Researcher: The target is bacterial D,D-heptose 1,7-bisphosphate phosphatase, with this sequence: MKRKAIFLDRDGTINPDPGYISNSDDFNLFDGVAESLAAIKKAGYLLILISNQSGIARKLITPEALDKIHEKLQKLLKPYDAEFDAIYFCPHHPDFPYEGITDCNCRKPKPGMILQAIKDWGIDPSLSYMAGDRDSDIKAGIKSSVEPVLISKSPSEKYPETRHFQNMQDFVKWLLSGTL

The starting minibinder is: MTVEVFREKDVIIYQMPDGMLLVVFKESGLRIALIPDRKDGVEALFNVVNENAPERVQRRFREFARRRGLYEILQ

Predicted complex (target, then binder):
């Protein structure tokens, strides 16, 4: 049986985005996000993080610091039974070679991370959503046949038809409205 | 504290202190962290390796999986 998933961006979607977070001490979730993610998991969705982490290629964050941020993320979520089932991330940037790579298939808006997760977990894209705060998230969702959801203060100018909510709580309320 | 636990030219796996495994694909540079203490997490890990690595690496991975007790979790 195919699984359903919520694919999520990190910075600007589940946590404030001050530009670069290079220390786990500075990483914190928006209020209400942990509860929102718990509700998603209780409804039977896989939770899968899909993030561009070009700070690695730009040498603004070390791989070790990013590992600690991911550990803190799961630590913050564990009391709510809301841990991500998987974290997919791309360290690349087209202008900064990293391990000999500048042009990859994984950096959003390319769909490579979402497509890989679909294979790895047996996910039905038609039952799933890609939620993020940027047009690159919308495009990655479209390219992977997963409905994009924009979580931001304003709708997308480039993709005005995209389902839009101002915060995670409103998205989750909509997502679960037929089951409550 | 993140330590390498499996290495081939195609894929490296690191153990994170909190129990997650970090899988690094050398050709694409994609990184995947996942929780290997549940059946579906272990199934995903096998799918990741089987879909992206040649048979020789898959064989080496199965040896690694046996040493880690991952087949017991699939039971």
């Amino acid at each position: 049986m195919k699984r359903k998933a919520i694919f999520l961006d990190r910075d600007g979607t589940i946590n404030p985005d001050p530009g670069y977070i290079s220390n786990s001490d500075d990483f914190n979730l928006f209020d209400g996000v942990a509860e929102s993610l718990a509700a998603i998991k209780k409804a039977g969705y896989l939770l899968i993080l899909i993030s561009n982490q070009s700070g690695i290629a730009r040498k603004l964050i070390t791989p070790e610091a990013l590992d600690k941020i991911h550990e803190k993320l799961q630590k913050l979520l564990k009391p709510y039974d809301a841990e991500f089932d998987a974290i997919y991330f791309c360290p690349h940037h087209p202008d900064f070679p990293y391990e000999g790579i500048t042009d990859c298939n994984c950096r959003k808006p390319k769909p490579g991370m979402i497509l890989q997760a679909i294979k790895d977990w047996g996910i039905d894209p038609s039952l799933s959503y890609m939620a993020g705060d940027r047009d690159s998230d919308i495009k990655a969702g479209i390219k992977s046949s997963v409905e994009p959801v924009l979580i931001s203060k304003s709708p997308s100018e480039k993709y005005p038809e995209t389902r839009h909510f101002q915060n995670m709580q409103d998205f989750v309320k909509w997502l679960l409205s037929g089951t409550l | 504290m993140t330590v390498e636990v499996f290495r081939e030219k195609d894929v490296i796996i690191y153990q994170m202190p909190d129990g997650m495994l970090l899988v690094v694909f050398k050709e694409s540079g994609l990184r995947i962290a996942l929780i290997p203490d549940r059946k579906d997490g272990v199934e995903a890990l096998f799918n990741v390796v089987n879909e992206n690595a040649p048979e020789r690496v898959q064989r080496r991975f199965r040896e690694f999986a046996r040493r880690r007790g991952l087949y017991e979790i699939l039971q």

Modeller: All structures and binding effects here are computational predictions, not experimental measurements.

Researcher: Is binding to the target enhanced by the binder substitution R31G?

Modeller: No, it is predicted to be greatly diminished. R31, on the binder's fourth strand, rests against target F89 and P91 and forms a salt bridge with target E99. Glycine keeps only the backbone hydrogen bond to F89, which suggests that backbone pairing alone is not enough here.

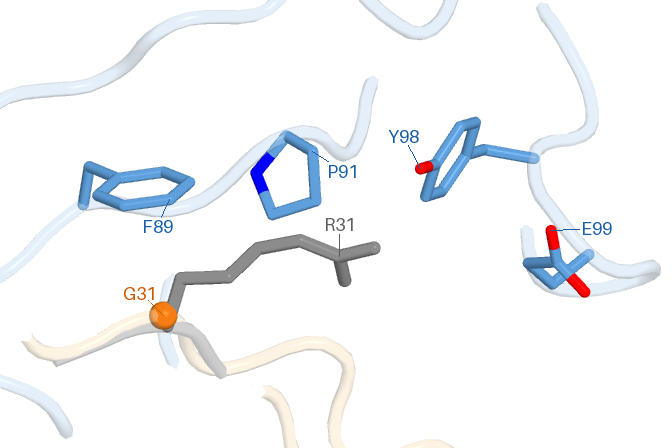
R31G near target F89, P91 and E99, with the old side chain gray, the new one orange and target residues blue. Here and below, any dashes link polar atoms that lie close in one sampled model; the text counts only contacts that most of the models share.

Researcher: Would you expect G29T to destabilise the complex?

Modeller: Yes, the model has it strongly destabilised. G29, on the same strand, only grazes target P91, H92 and I101. Threonine meets target H92, C104 and C106 and adds a backbone hydrogen bond to H92. These gains don't explain the loss; perhaps the position needs glycine's small size or flexibility.

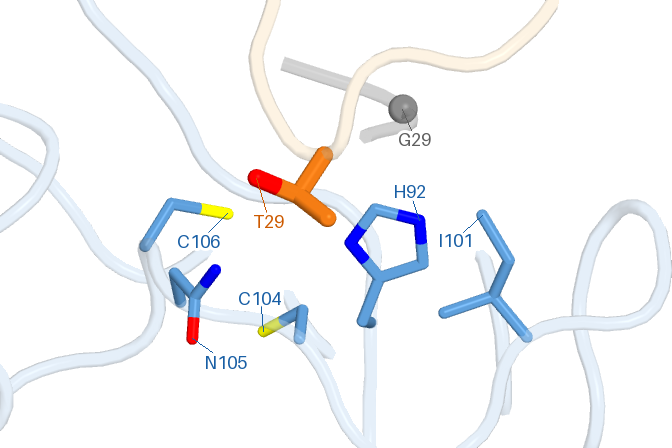
G29T beside target H92, I101, C104 and C106.

Researcher: Does L34K tend to improve or spoil binding?

Modeller: It tends to spoil predicted binding, and badly. L34, also on the fourth strand, lightly brushes target D85 and A86. Lysine gains a salt bridge to target D67 and a backbone hydrogen bond to target I87, but binder M16, P17 and M20 lose contacts with the target helix bearing H70 and E71. Accommodating the charge may disturb that packing.

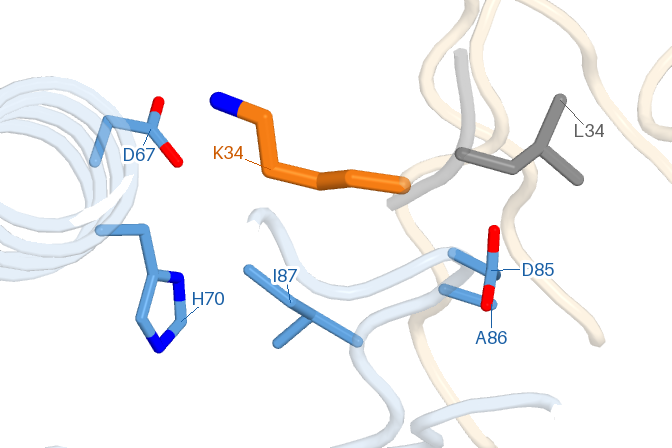
L34K with target D67, H70, D85, A86 and I87.

Researcher: Would R38M be a gain or a loss for binding?

Modeller: A large predicted loss. In a binder loop, R38 pairs with target D85, despite the like charge of target K41 nearby. Methionine finds no lasting contact, so the missing salt bridge is a plausible cause.

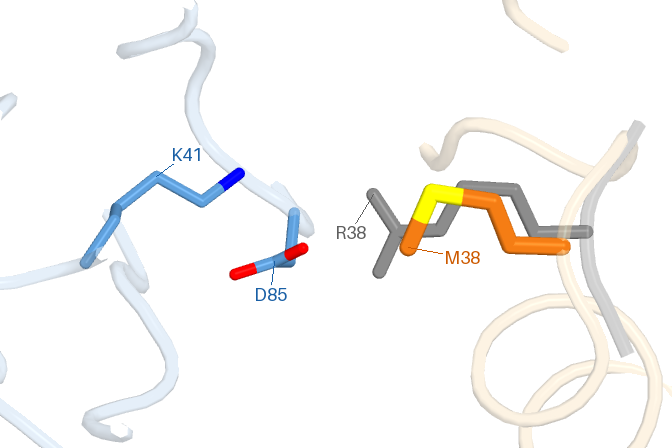
R38M near target K41 and D85.

Researcher: What is the expected affinity change for M20A?

Modeller: A steep decrease is expected. From the binder's third strand, M20 lies against target H70, Q74 and I87. Alanine is probably too short to fill that space, though the variant cannot be placed reliably enough to read its contacts.

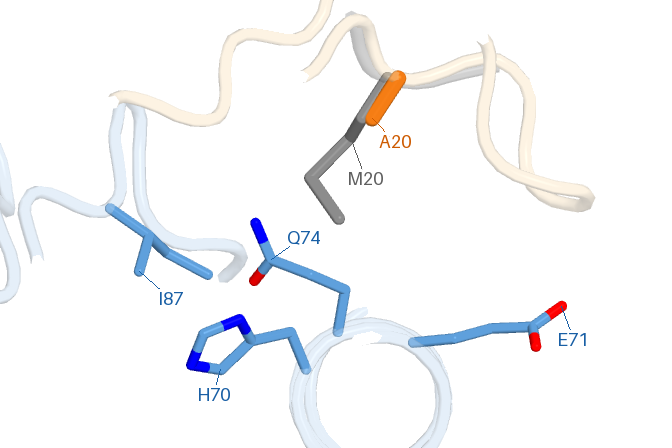
M20A with target H70, Q74 and I87.

Researcher: Is binding enhanced by I35R?

Modeller: Yes, enhanced in the prediction, and this variant becomes the current lead. The binder's loop residue I35 only skims target Q74, E83, F84 and D85. Arginine forms a salt bridge with E83 and leans on D85. Matching this acidic patch seems to outweigh both the nearness of target K41 and some lost packing by binder M16 and M20.

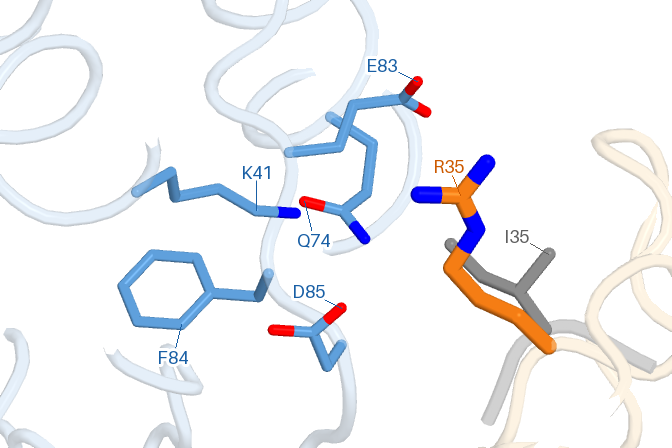
I35R among target K41, E83, F84 and D85.

Researcher: Would you expect A44L to destabilise the current lead's complex?

Modeller: Yes, severe destabilisation is predicted. Either residue, on the binder's first helix, touches target D120 and W121. With leucine, some contacts appear elsewhere, but binder L34 loses the contact with W121 that it has in the current lead, and binder R35 leaves target D85. The extra bulk may shift how the binder sits.

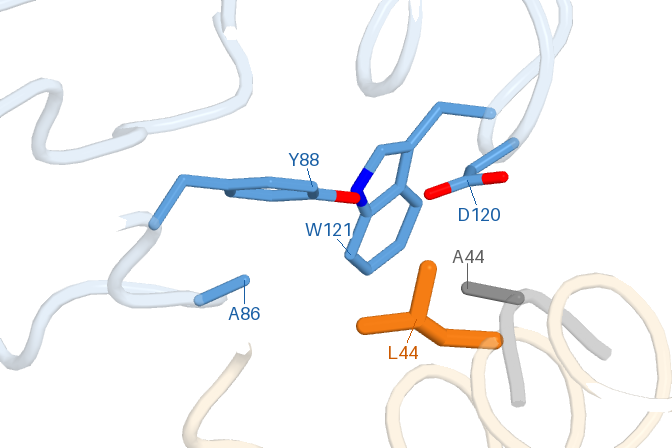
A44L facing target D120 and W121.

Researcher: Does L34R tend to improve or spoil binding?

Modeller: It spoils modelled binding by a wide margin. Binder L34 sits against target W121, while the arginine variant has no dependable placement. Together with the lysine step, this suggests that a long, positive side chain suits the site poorly.

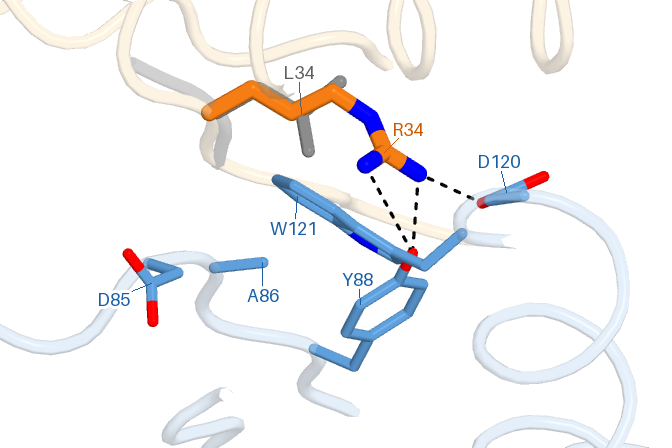
L34R near target D85, A86 and W121.

Researcher: Would V48R be a gain or a loss?

Modeller: A heavy loss in computed binding. V48, on the binder's first helix, contacts target D120. Arginine keeps that contact and hydrogen-bonds to target Q116, but binder N52 loses its own bond to Q116, and binder R35 comes off target D85. The new interaction may simply displace existing ones.

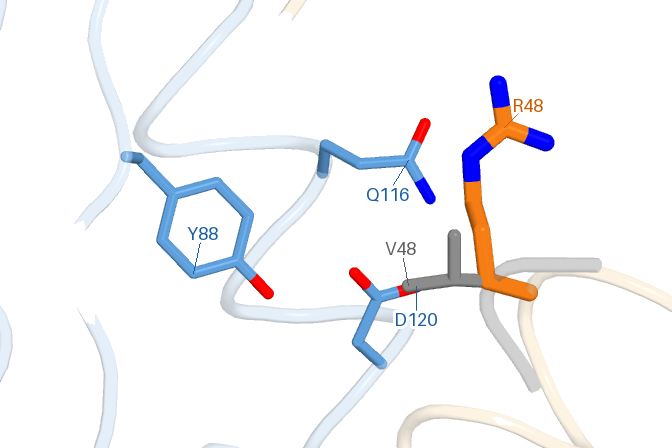
V48R with target Y88, Q116 and D120.

Researcher: What is the expected affinity change for R31K?

Modeller: A large predicted decrease. Lysine preserves the backbone bond to target F89 and the packing against F89 and P91, but the salt bridge to target E99 goes, as does binder N52's bond to target Q116. Positive charge alone seems insufficient; arginine's reach and broad guanidinium group probably matter.

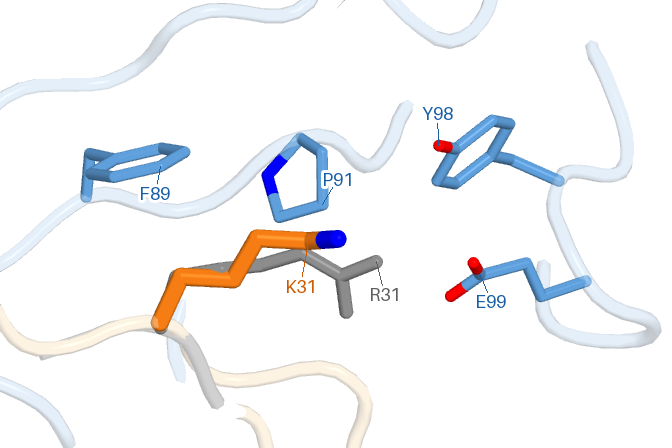
R31K beside target F89, P91 and E99.

Researcher: Is binding enhanced by R31V?

Modeller: No, predicted binding is sharply diminished. The variant's position is too uncertain to assign contacts, but a short, uncharged valine cannot reproduce arginine's salt bridge to target E99, an interaction that glycine and lysine also lack.

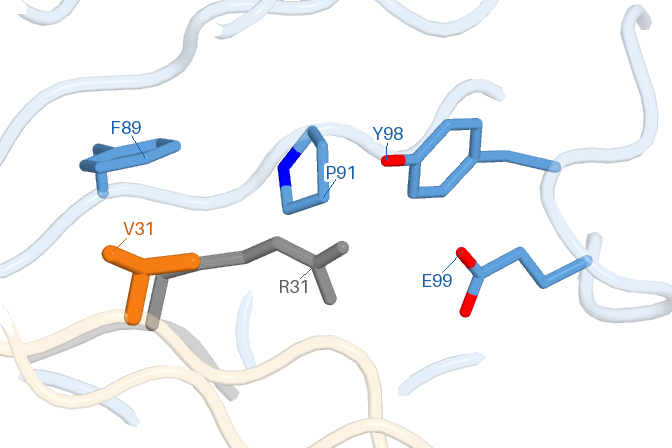
R31V beside target F89, P91 and E99.

Researcher: Would you expect A33I to destabilise the complex?

Modeller: No, the complex is predicted to be stabilised, so A33I joins I35R in the current lead. Alanine, on the fourth strand, offers just a backbone hydrogen bond to target I87. Isoleucine keeps it and nestles against target H70, I87 and F89, probably covering a largely hydrophobic surface that alanine leaves open.

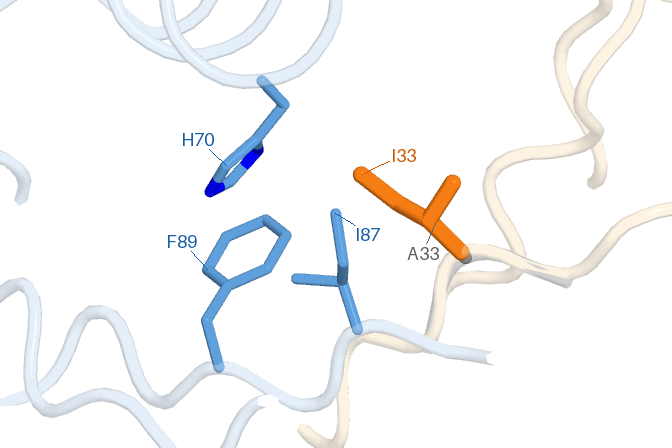
A33I with target H70, I87 and F89.

Researcher: Does I33M tend to improve or spoil binding?

Modeller: It seems to do neither in the model, and the current lead keeps isoleucine. Methionine touches the same target residues and retains the backbone bond, suggesting that either sizeable hydrophobic side chain can serve.

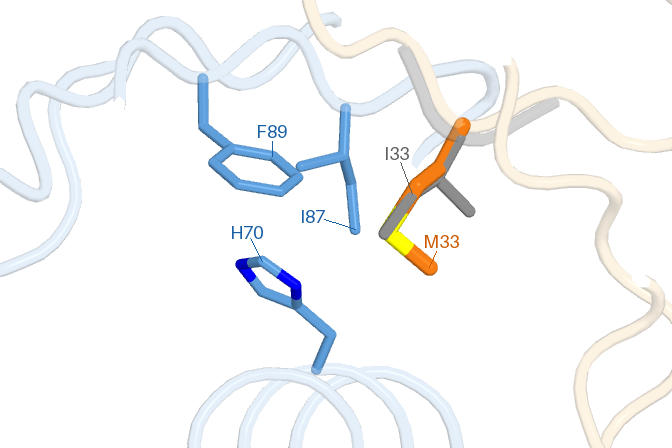
I33M with target H70, I87 and F89.

Researcher: Would N47R be a gain or a loss?

Modeller: Neither one, as predicted, so N47 stays. From the binder's first helix, both side chains lie against target D120 and hydrogen-bond to its backbone. The added charge finds no salt bridge, which may be why little changes.

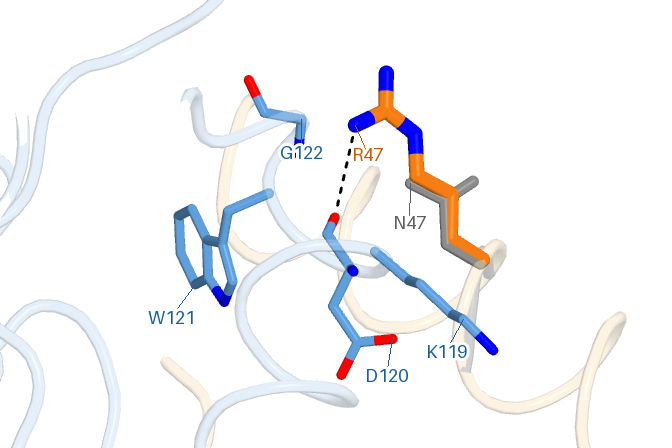
N47R near target K119, D120 and W121.

Researcher: What is the expected affinity change for F25L?

Modeller: An increase is expected, and the substitution is carried forward. F25, on the binder's third strand, has no persistent target contact, and leucine only just reaches target Q116. So faint a contact doesn't explain the improvement.

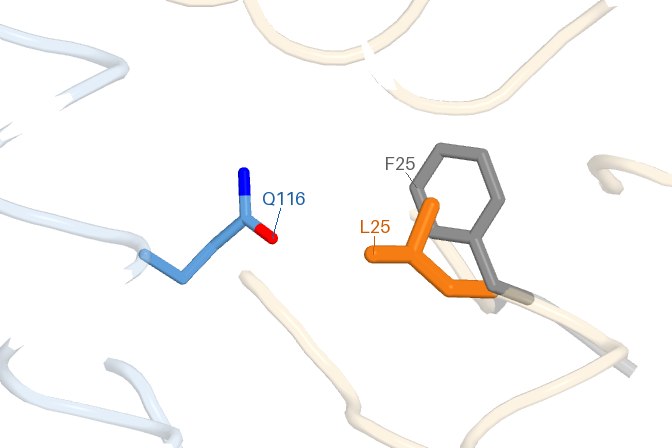
F25L near target Q116.

Researcher: Which design is best overall?

Modeller: The one combining F25L, A33I and I35R, which has a confidently modelled interface and is predicted to bind far better than the start: MTVEVFREKDVIIYQMPDGMLLVVLKESGLRIILRPDRKDGVEALFNVVNENAPERVQRRFREFARRRGLYEILQ

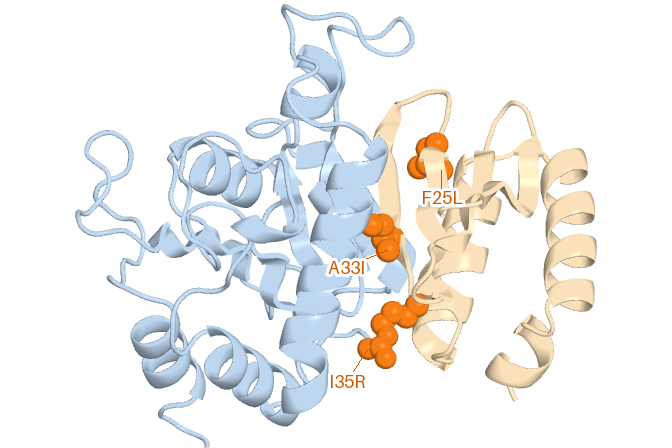
The whole final complex, with the target pale blue, the binder pale orange and the side chains that differ from the start as orange spheres.

Researcher: What does this target want from a binder?

Modeller: The predictions favor a binder strand whose backbone pairs with target I87 and F89. On that strand, they favor arginine at 31 to reach target E99, isoleucine or methionine at 33 to cover target H70, I87 and F89, and leucine at 34 beside target W121. In the following loop, they favor arginine at 35 for target E83, and arginine over methionine at 38, although its salt bridge to target D85 is absent from the final model. Elsewhere on the binder, they prefer methionine at 20, leucine at 25, and compact side chains at 44 and 48 facing target D120, while 47 accepts asparagine or arginine.

They argue against replacing binder R31, even with lysine, trimming M20 to alanine, putting positive charge at 34, or adding bulk at 29, 44 or 48, even where the larger side chain brings new contacts.